Biochemist: The target is the ATP-dependent Clp protease adaptor ClpS, from the Terrabacteria group.

Target sequence: MYNVMLWNDDHNDMAEVVMALMTVCHLGAQAAASVMLQAHKAGKAVAKTSPLEHAEMYRDGLESKGLTATIEPV

Starting minibinder: SERLRELLEFLELLQTLIRQLRRRIRRAEQSGDADEEELEAKKRFLRQLQRMAARTRRQIAAVESGRDPEDENNQ

Co-folded model of the target and the binder:
């Protein structure tokens, strides 16, 4: 299992980040808003936890939206 | 209370998102470059955020009054 980490950034407004989390990671609006808030407050947040192949897909999708994302083992 | 603090912080976030999304919708309408499907999706998301903010305000009011059924502070 891998954590998909979203990192805080200064280049996108928060509404864009929430929309990306909803479309790429399939989070509901409340969950996506919570992930974005945590990343804003703490510098990073777990967007999703999944097996490696799915985690790579989520990371790549978030990066395609201009966000900074990494994966790391749980 | 920590629950009240968390709710207030979440409400502030929702208000920020609403303000940012309204601005993006206005710019899209004015630019003439708007994809109608994308614009409508943003408007649906705005309505979701507004409903979430209303719900959060009700939760804050319930916590402040001691009527929130999930509030287990029994002093």
């Amino acid at each position: 299992m891998y954590n998909v980490m979203l990192w805080n950034d200064d280049h996108n407004d928060m509404a864009e980040v929430v929309m990306a989390l909803m479309t790429v990671c399939h989070l509901g609006a409340q969950a996506a808003a919570s992930v974005m808030l945590q990343a804003h407050k703490a510098g990073k947040a777990v967007a999703k936890t999944s097996p490696l192949e799915h985690a790579e897909m989520y990371r790549d999708g978030l990066e395609s939206k201009g966000l900074t994302a990494t994966i790391e083992p749980v | 209370s920590e629950r009240l603090r968390e709710l207030l912080e979440f409400l502030e976030l929702l208000q920020t998102l609403i303000r940012q999304l309204r601005r993006r919708i206005r710019r899209a309408e004015q630019s003439g470059d708007a994809d109608e499907e994308e614009l409508e999706a943003k408007k649906r998301f705005l309505r979701q955020l507004q409903r979430m903010a209303a719900r959060t305000r009700r939760q804050i009011a319930a916590v402040e009054s001691g009527r929130d059924p999930e509030d287990e502070n029994n002093q």

Structural biologist: All structures and binding effects here are model predictions, so experiments might show something different.

Biochemist: The first candidate is Q48L. The binder's Gln48, in helix 2, only grazes target Met22 and Ala29. What happens?

Structural biologist: Predicted affinity is much lower, and the binder has no reliable placement. Such slight original contacts don't explain the loss. The starting design remains the parent.

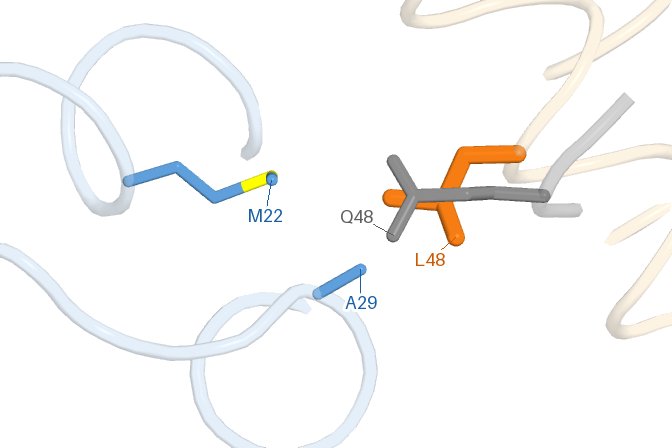
Q48L beside target Met22 and Ala29, with the old side chain gray, the new one orange and target residues blue. Here and below, any dashes link polar atoms that lie close in one sampled model; a bond that most other predictions lack is treated as absent in the text.

Biochemist: What about L13Q+R24K+M52L? Binder Leu13 rests against target Ala33, Met36 and Leu37, Arg24 forms salt bridges with target Asp13 and Glu16, and Met52 meets target Ala29 and Gln30.

Structural biologist: Together they are predicted to destabilize the complex greatly, leaving its arrangement uncertain. Polar glutamine may suit that hydrophobic patch poorly, but no edit is isolated.

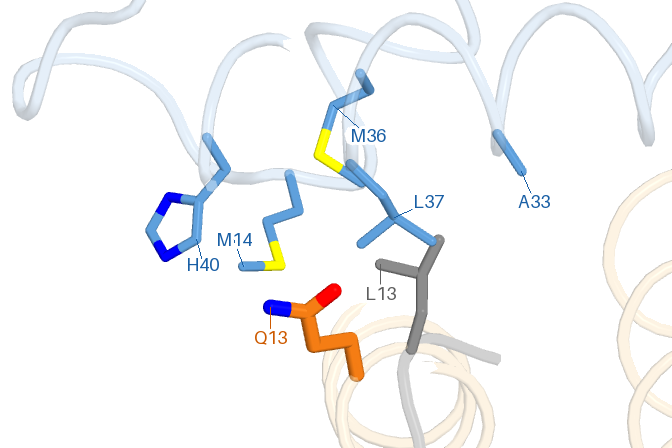
L13Q with target Met14, Ala33, Met36 and Leu37.

Biochemist: And L17F? In helix 1, the binder's Leu17 sits against target Met14, Ala15 and Val18.

Structural biologist: It is predicted to be severely damaging. No dependable binding mode emerges, perhaps because a rigid ring overfills the space.

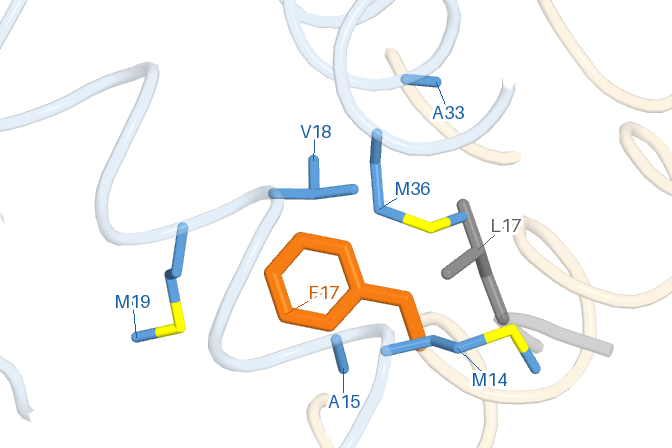
L17F among target Met14, Ala15 and Val18.

Biochemist: F10H replaces a binder ring lying against target Gln30 and Ala33. How does it fare?

Structural biologist: Predicted affinity is far lower. Binder His10 makes no lasting contact, and other interactions go too, including binder Arg55's hydrogen bond to target Gln30. New packing appears elsewhere, but the smaller, more polar ring probably anchors this end poorly.

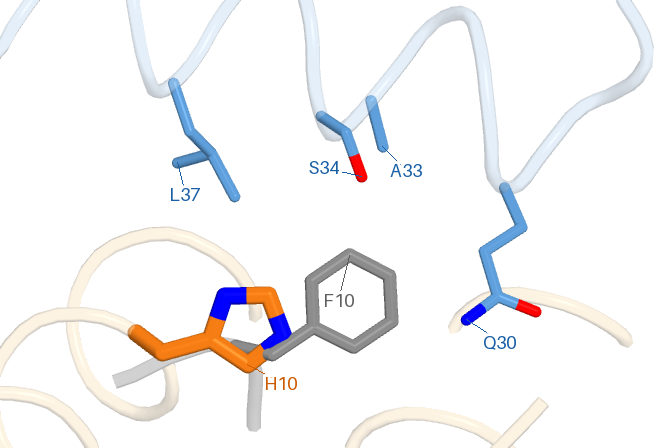
F10H near target Gln30, Ala33, Ser34 and Leu37.

Biochemist: The binder's Phe45, in helix 2, covers target Val18, Met19 and Met22. What does F45M do?

Structural biologist: It is predicted to destabilize the complex strongly, and no clear docking remains. Methionine is still hydrophobic, which suggests that shape matters too.

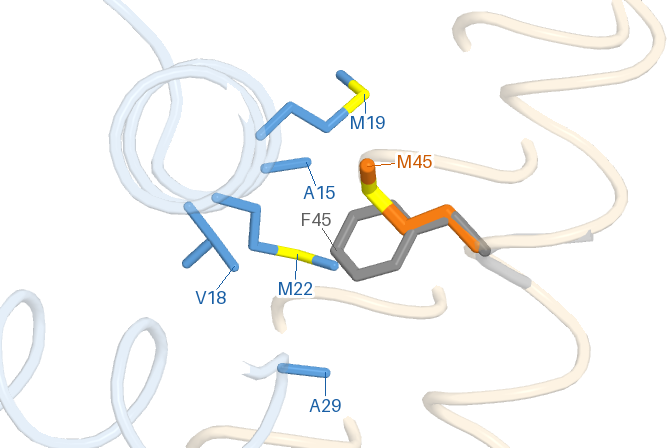
F45M laid onto the parent's pose, with target Val18, Met19 and Met22.

Biochemist: And F45Y, facing the same target residues?

Structural biologist: Predicted affinity is again much lower, with the binder's position unresolved. Tyrosine adds only a hydroxyl, which may be costly to bury among nonpolar side chains.

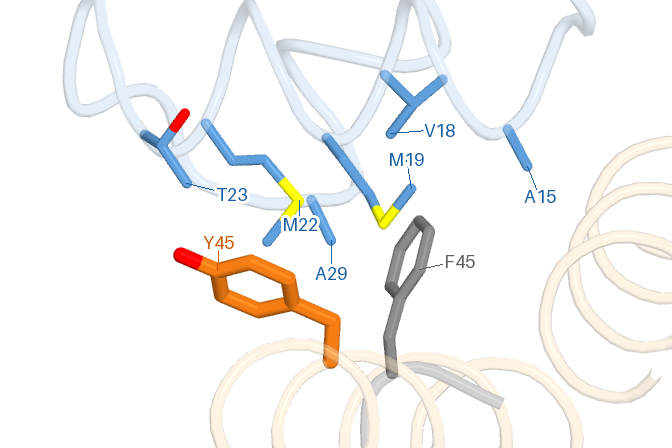
F45Y beside target Val18, Met19 and Met22.

Biochemist: What if F45A trims that ring away, leaving a methyl group?

Structural biologist: That is predicted to be highly damaging, with no convincing complex. Alanine presumably cannot reach across the patch that phenylalanine covers.

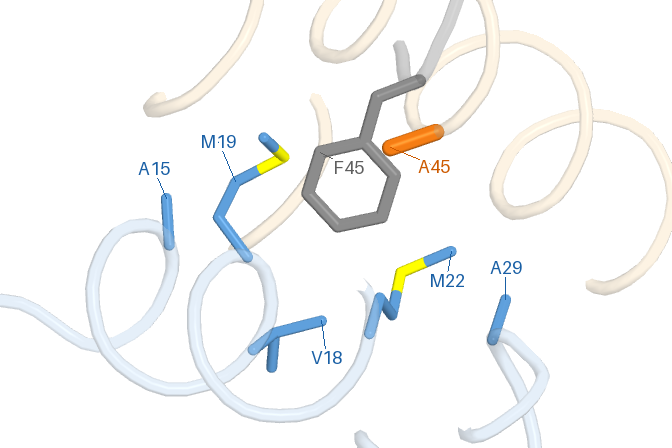
F45A facing target Val18, Met19 and Met22.

Biochemist: E9Q+F45M+M52S changes that ring along with binder Glu9, which pairs with target Lys41, and binder Met52, which touches target Ala29 and Gln30. The result?

Structural biologist: Much lower predicted affinity, and no trustworthy placement. F45M does this alone, so the cost of the other edits is unknown.

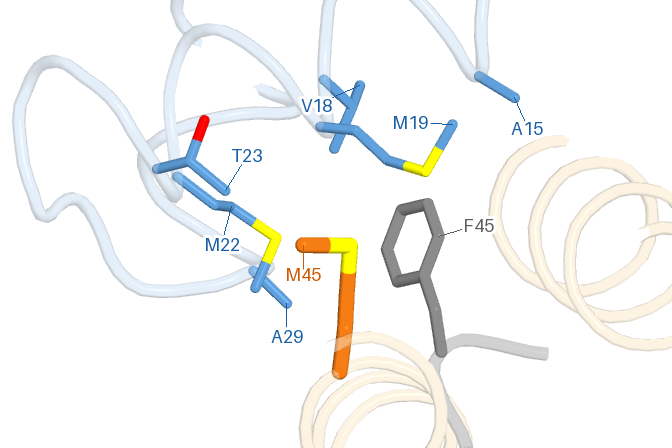
F45M from the combined candidate, with target Val18, Met19 and Met22.

Biochemist: How about L17W, where the binder's leucine meets target Met14, Ala15 and Val18?

Structural biologist: It is predicted to destabilize the complex severely. The docking is uncertain, as with phenylalanine, consistent with too little room for an aromatic ring.

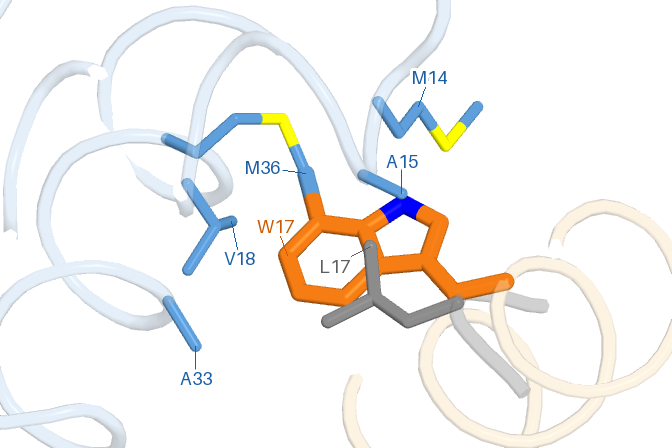
L17W among target Met14, Ala15 and Val18.

Biochemist: Take E9P+L17M+R23F. It alters that same leucine, the binder's salt bridge to target Lys41, and binder Arg23, which has no stable partner on the target.

Structural biologist: Predicted affinity is lower. Binder Met17 keeps leucine's contacts, but Pro9 and Phe23 hold none, and binder Phe10 and Leu13 leave target Ala33. Proline removes the salt bridge and may disturb helix 1, though the edits' effects can't be separated.

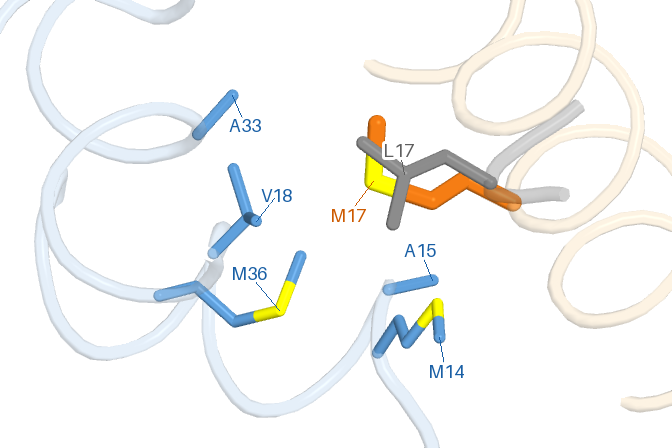
L17M with target Met14, Ala15 and Val18.

Biochemist: What does L13F do? The binder's leucine there touches target Ala33, Met36 and Leu37.

Structural biologist: Predicted affinity is higher, and this candidate becomes the parent. Binder Phe13 keeps those contacts and also reaches target Met14. The larger ring probably fills this hydrophobic site more completely.

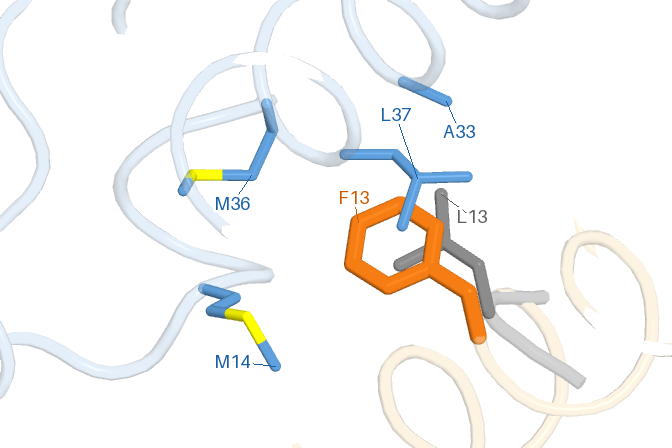
L13F among target Met14, Ala33, Met36 and Leu37.

Biochemist: And F13M, exchanging the ring that spans those residues for a flexible chain?

Structural biologist: Against the new parent, it is predicted to be very damaging. Binder Met13 keeps the other contacts but loses target Met14, and binder Glu9 stops packing against target Lys41. Binder Thr16 and Gln20 now touch target Met14, apparently without replacing what a broad, rigid ring supplies.

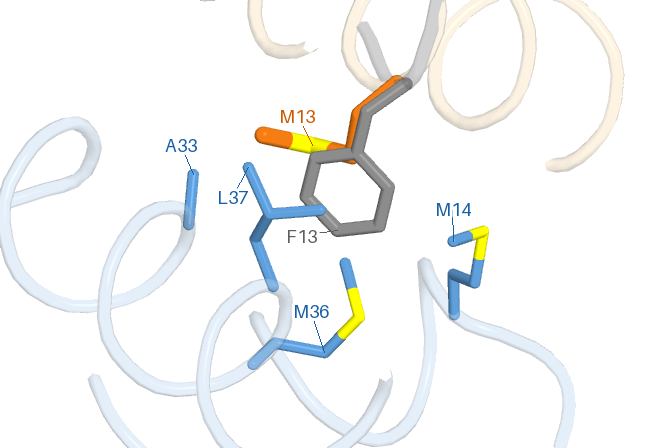
F13M with target Met14, Ala33, Met36 and Leu37.

Biochemist: F13L+Q20W+R24Y changes that ring and two polar binder residues. Gln20 hydrogen-bonds to the backbone of target Met14 and Ala15, while Arg24 pairs with target Asp13 and Glu16. What follows?

Structural biologist: The set is predicted to destabilize the complex greatly, and no settled arrangement appears. It undoes L13F, and the new aromatics probably can't reproduce those polar bonds, but each edit's share is unclear.

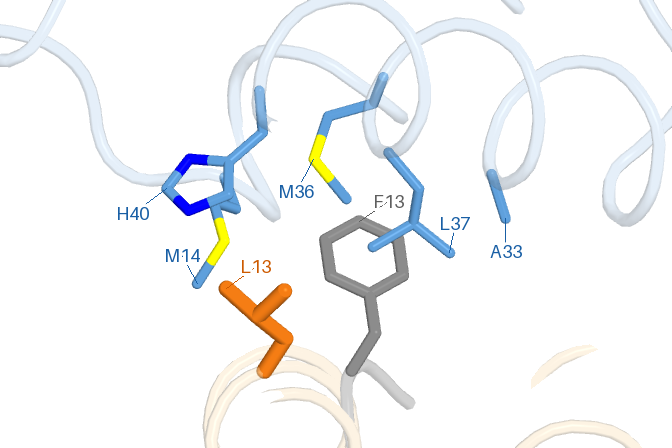
F13L beside target Met14, Ala33, Met36 and Leu37.

Biochemist: The binder's Lys42 leans on target Met19. What about K42P?

Structural biologist: Predicted affinity is lower. Binder Pro42 only brushes that methionine. Proline lacks lysine's reach and a backbone amide hydrogen, so it may both reduce packing and strain helix 2.

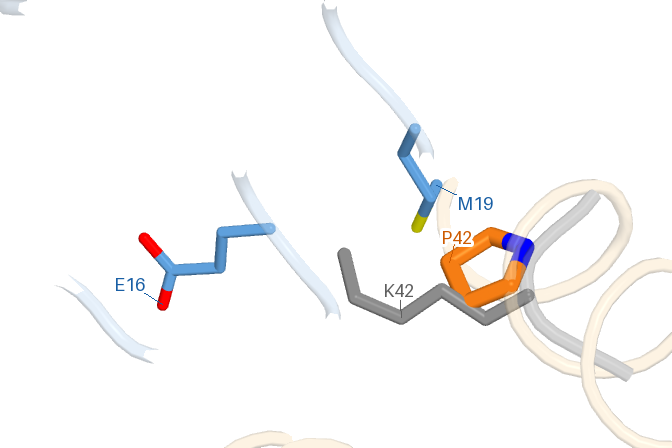
K42P near target Glu16 and Met19.

Biochemist: Q15Y+E40Q+K42H replaces that lysine too, plus binder Gln15 and Glu40, neither in regular contact with the target. How does it compare?

Structural biologist: It is predicted to be advantageous, and all three edits join the parent. Binder His42 keeps the contact with target Met19 and hydrogen-bonds to target Glu16, while binder Tyr15 and Gln40 stay unengaged. The new bond is a plausible cause, although no candidate isolates it.

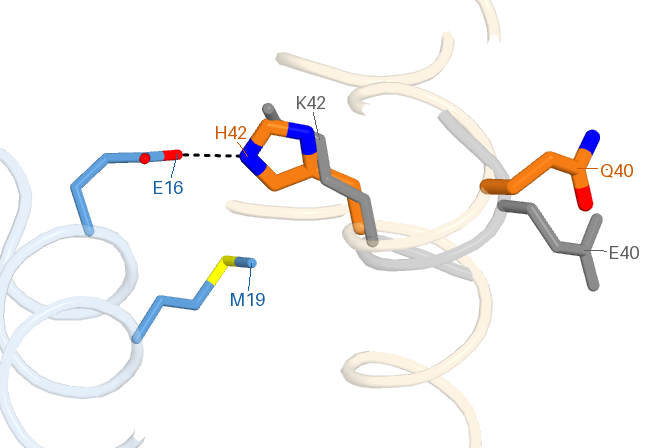
K42H and E40Q with target Glu16 and Met19.

Biochemist: And R55Q? The binder's Arg55 hydrogen-bonds to target Gln30.

Structural biologist: It is predicted to be tolerated, with essentially no change. Binder Gln55 has no persistent target contact, suggesting that the bond contributes little. The parent keeps arginine.

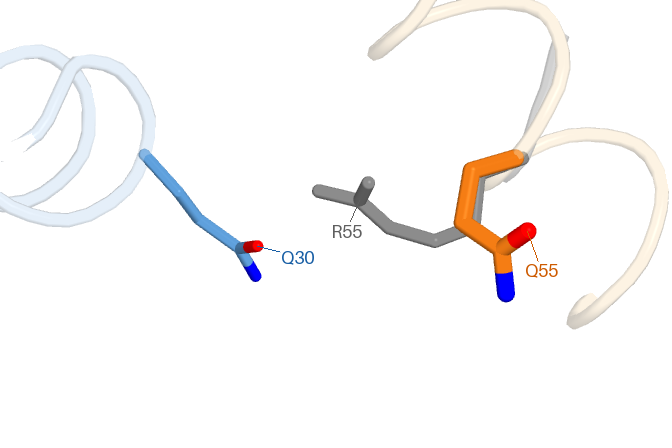
R55Q beside target Gln30.

Biochemist: What happens with L21T? Binder Leu21 makes no consistent contact with the target.

Structural biologist: The edit is predicted to stabilize the complex and is carried forward. Binder Thr21 only skims target Ala15, but binder Gln20 now packs against that alanine. Binder Phe10 also gains contact with target Gln30, and binder Arg23 forms a salt bridge with target Asp13. The smaller side chain may let helix 1 settle more snugly.

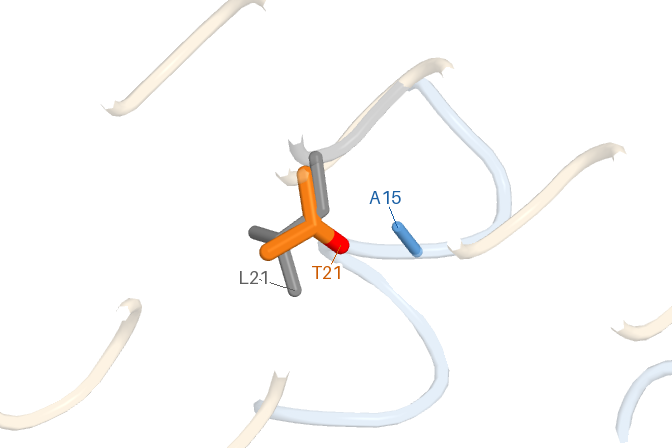
L21T next to target Ala15.

Biochemist: In this parent, binder Phe45 covers target Ala15, Val18, Met19 and Met22. What does F45W give?

Structural biologist: Lower predicted affinity. Binder Trp45 hydrogen-bonds to the backbone of target Ala15 and reaches target Ala29, but binder Leu17 loses target Val18, and binder Gln20 stops packing against target Ala15. The bulkier ring may gain its contacts by nudging helix 1 away.

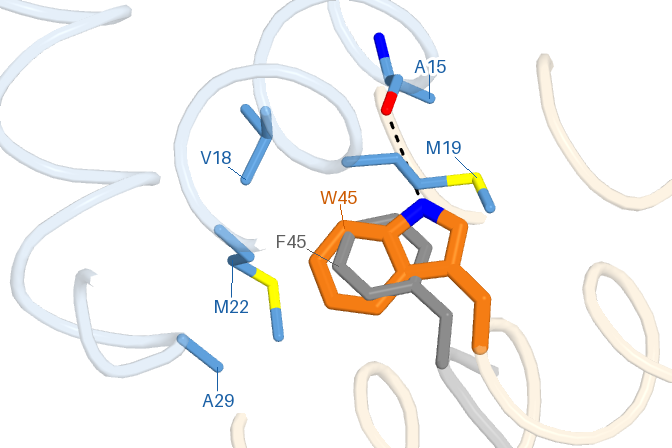
F45W with target Ala15, Val18, Met19, Met22 and Ala29.

Biochemist: And F45R, on that same patch?

Structural biologist: It is predicted to be severely damaging, with no credible docking. Burying a charge against these nonpolar residues is probably too costly.

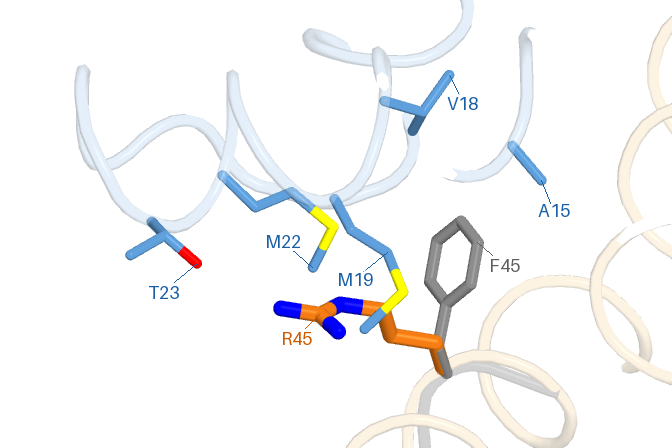
F45R laid onto the parent's pose, with target Ala15, Val18, Met19 and Met22.

Biochemist: Which design comes out best overall?

Structural biologist: The one carrying L13F+Q15Y+L21T+E40Q+K42H. Its predicted affinity is much higher than the starting design's, and its interface is modelled with confidence.

Final sequence: SERLRELLEFLEFLYTLIRQTRRRIRRAEQSGDADEEELQAHKRFLRQLQRMAARTRRQIAAVESGRDPEDENNQ

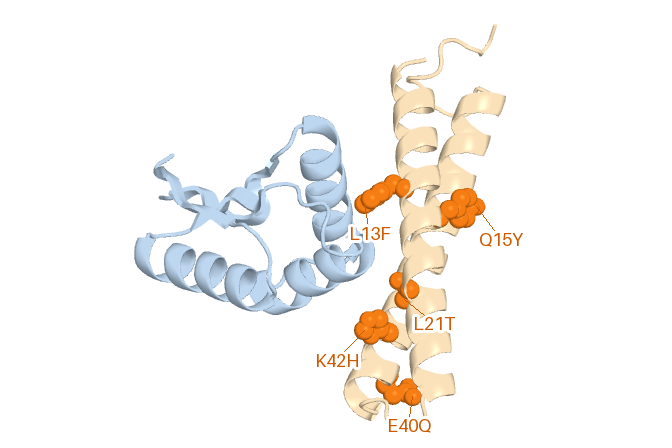
The whole final complex, with the target pale blue, the binder pale orange and side chains that differ from the start as orange spheres.

Biochemist: So what does this target want from a binder?

Structural biologist: The predictions favor a closely fitted hydrophobic center. Binder Phe13 spans target Met14, Ala33, Met36 and Leu37, binder Phe10 meets target Gln30 and Ala33, and binder Leu17 fits against target Met14, Ala15 and Val18. From helix 2, Phe45 covers target Val18, Met19 and Met22, and is favored over every replacement tried.

Around that center, they favor polar partners: binder Gln20 for the target's backbone, binder Arg23, Arg24 and His42 for the acidic patch at target Asp13 and Glu16, and binder Glu9 for target Lys41, though their individual contributions are not isolated. They also favor the small Thr21 and retaining Gln48 in the binder, while its Arg55 seems replaceable.

They disfavor aromatics at binder position 17, histidine at 10, methionine at 13 and proline in the contacting helices. Extra bulk appears useful only where it fits without displacing neighboring contacts.